An aspartate on a loop, flanked by methionine and leucine, was the landmark of this site on the Knr4/Smi1-like domain-containing protein from Streptomyces. The binder was a nanobody (VHH). All structures and effects on binding were computed, with none measured.

Target sequence: MNDHLMGDEAAAQVWAAWARIETWMAAHAPGSLATVRPAATEKQITAAETELGVRLPPALRAWYLLHDGSVGTRTDDFQDTTDGSLVTNPEWRKTAWLPPCYAWYQLDRMVTKWQVRTTPEGGGHDRAHLPLAVTAGDTWSGLFMDADPERATFGRMAAWSIGALDHVGTSAFTLPQWLEEIASALEEGRCLRDANGADMPDLWPHLDEEDGALAWGDPEVMEEEDWTVHRGSR

Starting nanobody: QVQLQESGGGLVQAGGSLRLSCTTSGFTSFFDWMSWFRQAPGEEREFVGRIFVPLGRTRYADSVKGRFTISRDNAKNTFYLQMNSLKTEDTAVYYCAAYSLFDPDGYWGQGTQVTVSS

In silico complex, binder last:
Amino acid sequence: MNDHLMGDEAAAQVWAAWARIETWMAAHAPGSLATVRPAATEKQITAAETELGVRLPPALRAWYLLHDGSVGTRTDDFQDTTDGSLVTNPEWRKTAWLPPCYAWYQLDRMVTKWQVRTTPEGGGHDRAHLPLAVTAGDTWSGLFMDADPERATFGRMAAWSIGALDHVGTSAFTLPQWLEEIASALEEGRCLRDANGADMPDLWPHLDEEDGALAWGDPEVMEEEDWTVHRGSR
Amino acid sequence: QVQLQESGGGLVQAGGSLRLSCTTSGFTSFFDWMSWFRQAPGEEREFVGRIFVPLGRTRYADSVKGRFTISRDNAKNTFYLQMNSLKTEDTAVYYCAAYSLFDPDGYWGQGTQVTVSS
């Protein structure tokens, strides 16, 4: 059963990478780590899959079984308002620690965003493209994963925006690859590398010691906003 | 397929202003970064400026700081390079490029010529 064995490997890779990230964040960014929710239940995952009409890819399922996303992704306070209240949500500074600035959706919020995205008014997006994360400060964009197991892009991820054409490449990160790279960049104190192994000098990890927060960005810009770049001793 | 197209180039006198546009093939596409580069004849391509789209953070080359500004329209499908106080050394072909963490090769435009006369 090759699919079953591949699913077990993807789950193990997610768990190993997450353990490294969690250990690092506990030591360096405990405020951001504290935004991560308790595990989703099997029942919650089954209910979501029923609503979506697709199965969660094994890696994504494994990740939700560790945590049901992050706090602050359940409310309409991610919606843009005329007074800008979403942009000033104090939890966004801690919850958008995934590069480049994503907050991991709670499972029920992912399903809600999927419902919006798949309507004609929301752009008629592909029903197999699961919007697992949202851009902090702009709930009209985020990260999706291709959940169609018959595609060459199965399990690969890309940015989404409401009404834009979805595009995911066959060389894009899978979830285990992305988490492994995040873990390595944090541990080594270096910029993130893309899926081809090239440095992304705009994506250095930064810490806000007051909030215990982690974010990613260009050191010259981020330091003007009172972030401190995390660099390795070498 | 997503494609980029620059427009707004032309001839302008030193001290003048020009606004370049970068449009994504007639539909809205999301990228994490949109950058402007320029290349004068016989020279290497030079970074001009970049916007990190989600948060609006900008970074500019020292040679253009205070004179050039990157912005985005409300439809989120066009980016602008506003060029003020133009100098003859700003003469170049200007290119836009857009990319994301998950598609880092990204897309490039074909370029638009800017010529600044004295």

Numbering ran sequentially along each chain rather than by an antibody scheme. The aspartate, target D202, initially met binder W33, R50 and Y99. Each variant changed the parent, meaning the best nanobody so far.

The first variant was F52L+L101N+D103G. In CDR2, F52 had rested on target P100 and C101; in CDR3, L101 had met target P99, L192, M200 and L203, while D103 grazed H167. Against the parent, the prediction was far worse. No reliable binding geometry emerged, perhaps because polar asparagine suited leucine's hydrophobic patch poorly.

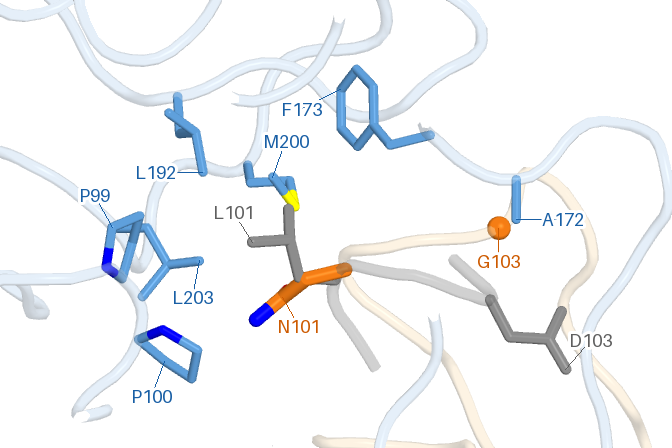
L101N+D103G near target P99, L192, M200 and L203, with old side chains gray, new ones orange and target residues blue. Dashes in these pictures mark polar contacts in a single prediction; some don't hold up in repeat predictions, and the text doesn't count them.

F30K+L101H+D103G changed the same CDR3 pair along with CDR1's F30, which had brushed target A159, S161 and A164. It was expected to lower affinity sharply. The nanobody could not be placed confidently, and making two hydrophobic positions polar was a plausible cause.

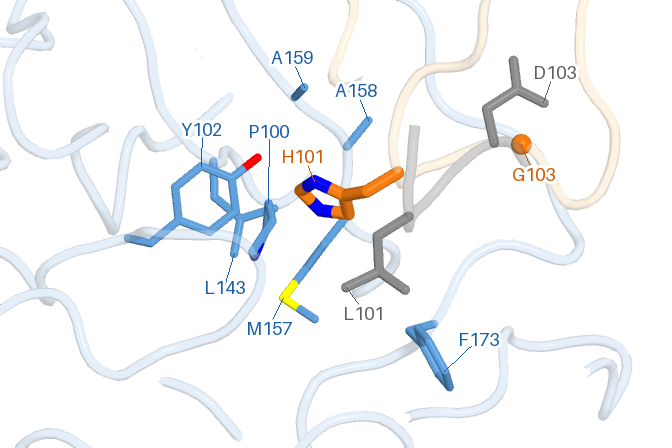
L101H+D103G, overlaid on the parent's pose, near target L143, M157 and F173.

In R59L+P104Q, the CDR2 arginine had formed salt bridges with target D218 and E220, and the CDR3 proline had leaned on target D194. As modelled, the variant looked like a much worse binder. L59 touched target E220 and V221, Q104 hydrogen-bonded to target N196, and binder K65 paired with E220. These apparently did not make up for the original contacts.

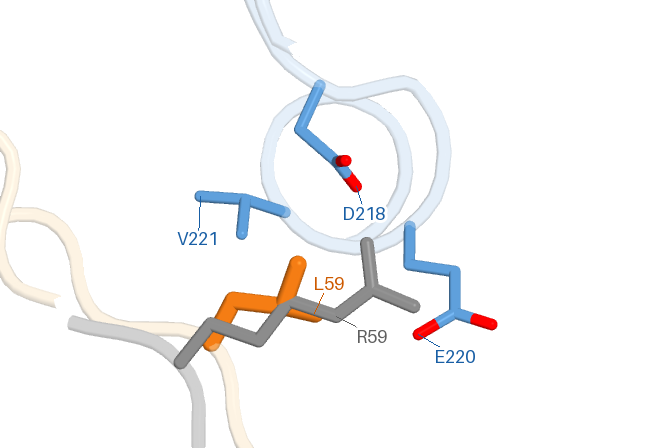
R59L beside target D218, E220 and V221.

L55A+P104K+D105S replaced that proline and two peripheral residues, L55 near target A136 and D105 near target N196. The computed result fell far below the parent. There was no dependable complex from which to read a cause.

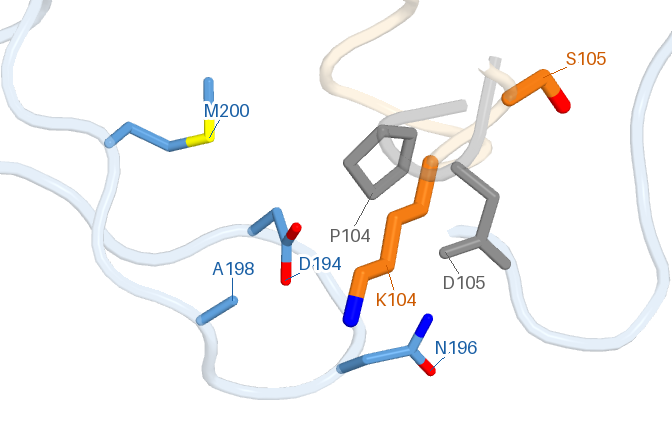
P104K+D105S near target D194, N196 and M200.

S29G+F30Y+R50N involved S29, which had no steady partner, the lightly engaged F30, and CDR2's R50, salt-bridged to target D202 and D218. It was expected to raise affinity and became the parent. Y30 lay against target S141, A159, W160 and S161, and N50 hydrogen-bonded to D202. Binder R59 switched from target E220 to D202, binder K65 took up E220, and binder Y99 lost its hydrogen bond. Fuller CDR1 packing may have helped while the salt bridges rearranged.

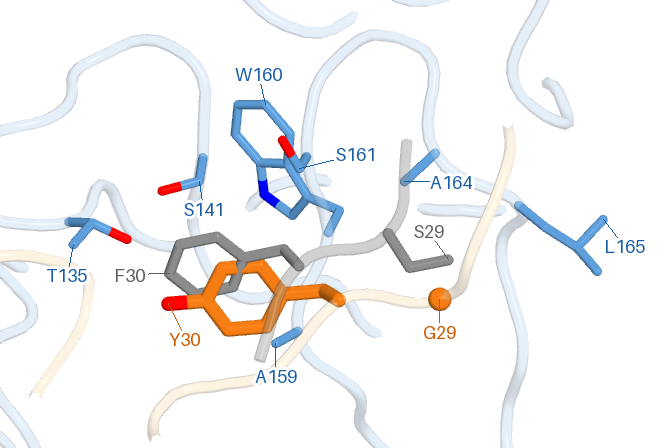
S29G+F30Y near target S141, A159, W160 and S161.

Y30M+R59F+D105Y replaced that tyrosine, the arginine now bridging target D202 and D218, and D105, now hydrogen-bonded to target N196. The variant looked like a far weaker binder in the prediction. Its placement was uncertain, possibly because neither position 50 nor 59 offered the acidic patch a positive charge.

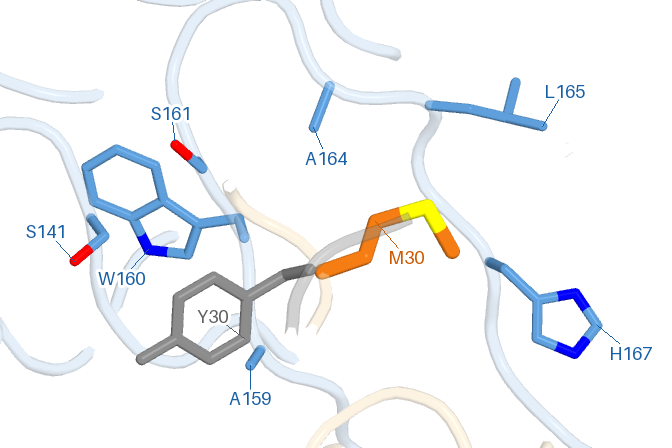
Y30M, overlaid on the parent's pose, near target A159, W160 and S161.

Next came R57W+L101I+F102L. In CDR2, R57 had lain across target V221 and M222 and paired with E225. L101 occupied its hydrophobic patch, and F102 sat among target L143, M157, A158, F173 and W178. Relative to the parent, predicted binding was far worse. W57 added target W92 but lost the salt bridge, I101 lost F173, and L102 reached only target Y102, L143 and A158. Lost charge and an underfilled pocket were both plausible costs.

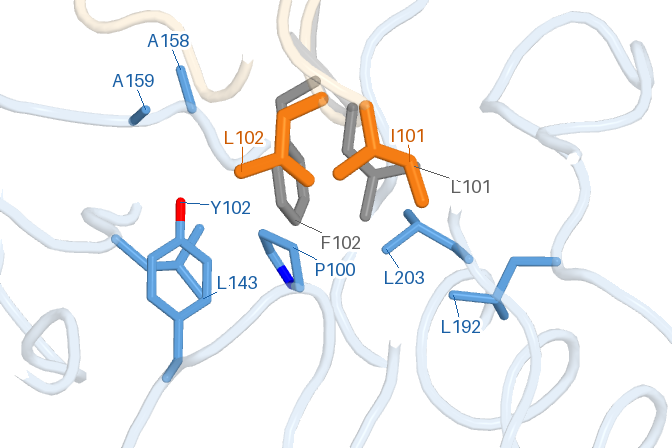
L101I+F102L among target Y102, L143, A158, L192 and L203.

L55Q+R59A+F102L changed the same phenylalanine, the salt-bridging R59, and L55, which had skimmed target L86, C101 and A136. Affinity was expected to drop steeply. No convincing complex formed, perhaps because a charged anchor and a hydrophobic one shrank together.

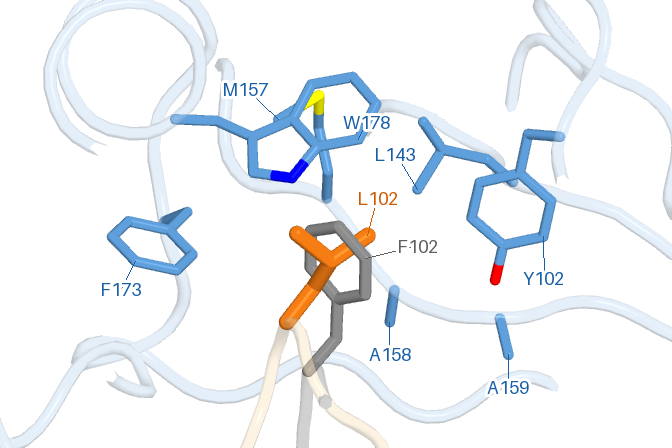
F102L among target L143, M157, F173 and W178.

Y30G+N50R replaced the tyrosine lying along target A159 to S161 and the asparagine bonded to target D202. The modelled variant looked like a better binder and was carried forward. R50 took the D202 salt bridge back from R59. G30 made only faint contact, but backbone hydrogen bonds appeared from binder G26 to target G163 and from binder F27 and G29 to target L165. Glycine probably let CDR1 approach closely enough to pair main chains.

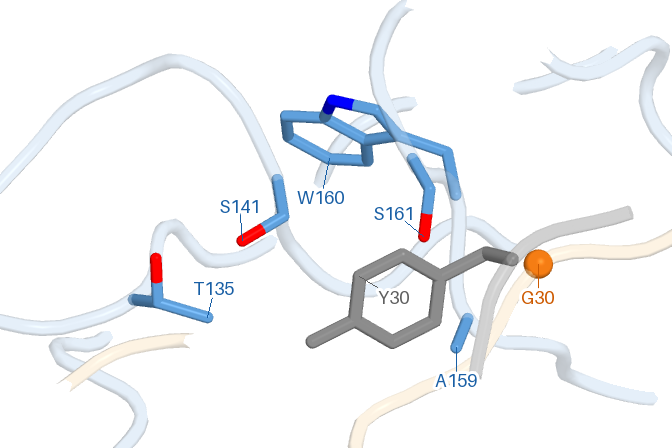
Y30G beside target S141, A159, W160 and S161.

In G29S+L55V+R57Y, G29 had bonded to the backbone of target L165, L55 had grazed target A136, and R57 had paired with target E225. The prediction was much poorer than the parent's. S29 touched target H167, V55 met target W92, and CDR1's backbone bonds shifted. Y57 retained packing without the salt bridge, a likely contributor to the loss.

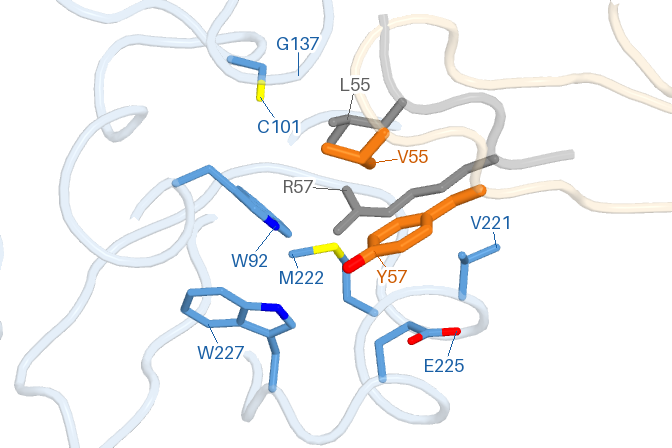
L55V+R57Y near target W92, V221, M222 and E225.

F52W+L55Y+R57D changed the same two CDR2 residues plus F52, still on target P100 and C101. It was expected to weaken binding greatly. W52 kept those partners, and Y55 spread over target W92, C101, A136 and G137. However, D57 brought a negative charge close to target E225, and repulsion may have outweighed the added packing.

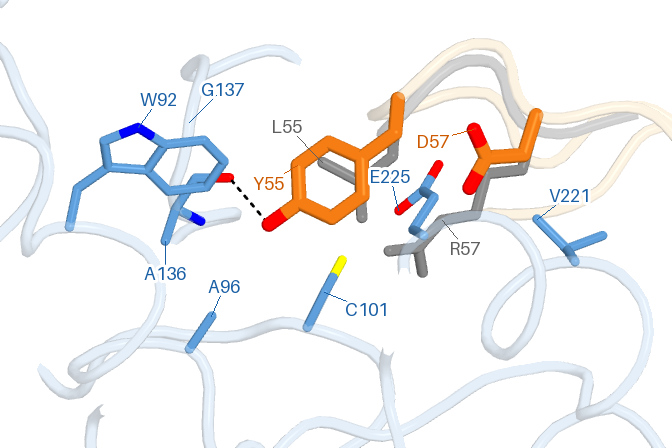
L55Y+R57D near target W92, A136, V221 and E225.

F27I+T28R+G29S lay within CDR1, where F27 and G29 had bonded to the backbone of target L165 and T28 had touched target L165 and H167. The variant looked like a stronger binder in the model and became the parent. I27 kept its backbone bond and met target A164. R28 hydrogen-bonded to target H167, including backbone to backbone, S29 rested on that histidine, and binder G30 paired with the backbone of target A159. The extended pairing probably contributed, though no change was isolated.

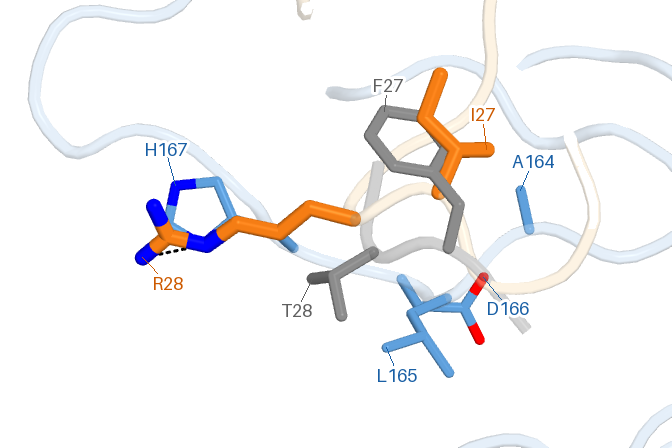
F27I+T28R along target A164, L165, D166 and H167.

S29F+R57Y replaced the serine on target H167 and the arginine paired with target E225. Compared with the parent, it was predicted to be worse. F29 only brushed target A164, L165 and H167, while Y57 lay on target V221, M222 and E225. The rings seemingly offered too little in exchange for the salt bridge and serine's fit.

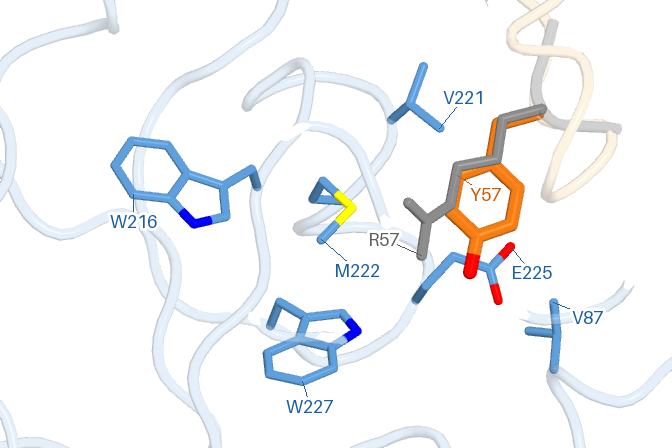
R57Y beside target V221, M222 and E225.

In F31Y+R50K+D103S, F31 had held target S161 through packing and a backbone hydrogen bond, R50 had bridged target D202 and D218, and D103 had skimmed target H167. Affinity was expected to stay about the same, and the parent was kept. Y31 preserved its contacts, K50 bridged only D202, and S103 had no steady partner. Lysine's charge apparently sufficed.

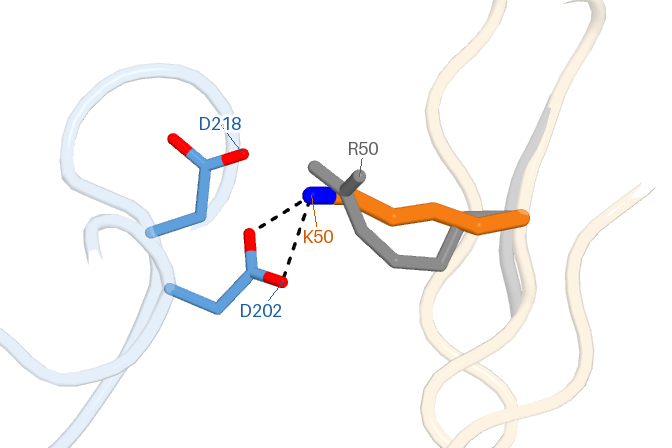
R50K beside target D202 and D218.

R28G+R57E replaced the arginines engaging target H167 and E225, respectively. The computed variant looked like a far worse binder. G28 kept only its backbone bond, binder S29 lost target H167, and E57 touched just target V221. An acid probably suited this acidic helix poorly, and the looser hold on H167 may have added to the cost.

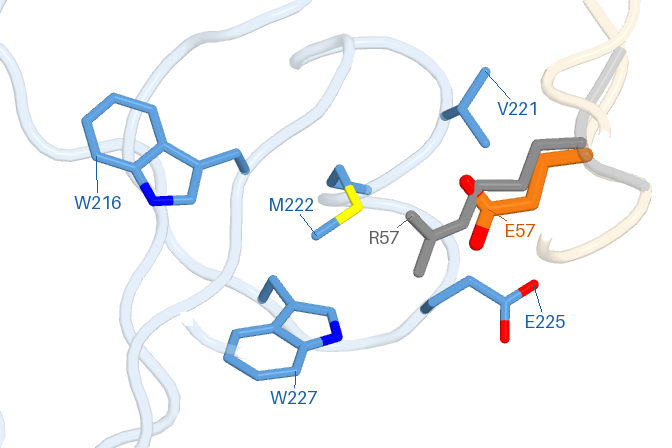
R57E near target V221, M222 and E225.

The best design overall was the one produced by F27I+T28R+G29S. With positions 29 and 50 back at their original residues, it differed from the start by F27I+T28R+F30G. It was predicted to bind far better than the start, with a confidently modelled interface.

Final nanobody: QVQLQESGGGLVQAGGSLRLSCTTSGIRSGFDWMSWFRQAPGEEREFVGRIFVPLGRTRYADSVKGRFTISRDNAKNTFYLQMNSLKTEDTAVYYCAAYSLFDPDGYWGQGTQVTVSS

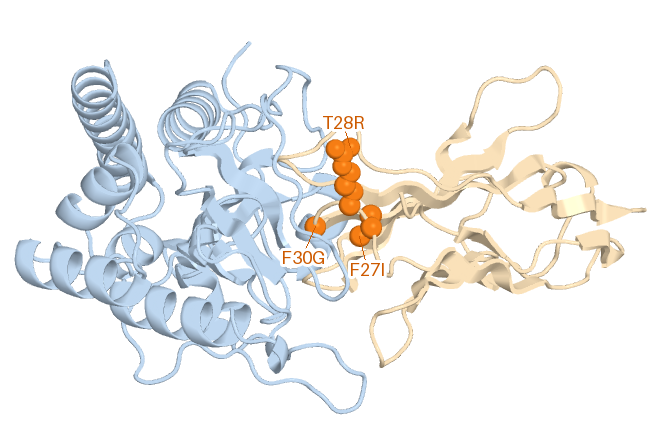
The final complex, with the target pale blue, the binder pale orange and side chains differing from the start as orange spheres.

For this target, the predictions favored a CDR1 that paired its backbone with the target stretch from A159 to H167, using glycine at binder position 30, isoleucine at 27, arginine at 28 and a small residue at 29. They favored hydrophobic packing from binder W33 and F52 around target P100, leucine at 101 against target L192, M200 and L203, and phenylalanine at 102 reaching target F173 and W178. They also favored positive charge facing the target's acids: binder R57 at E225, R59 at D218 and E220, and arginine or lysine at 50 beside D202, although asparagine was tolerated there.

The changes to avoid were acidic or aromatic residues at binder position 57, uncharged ones at 59, polar ones at 101, a smaller one at 102, and loss of P104. Every variant combined changes, so each of these preferences remained an inference.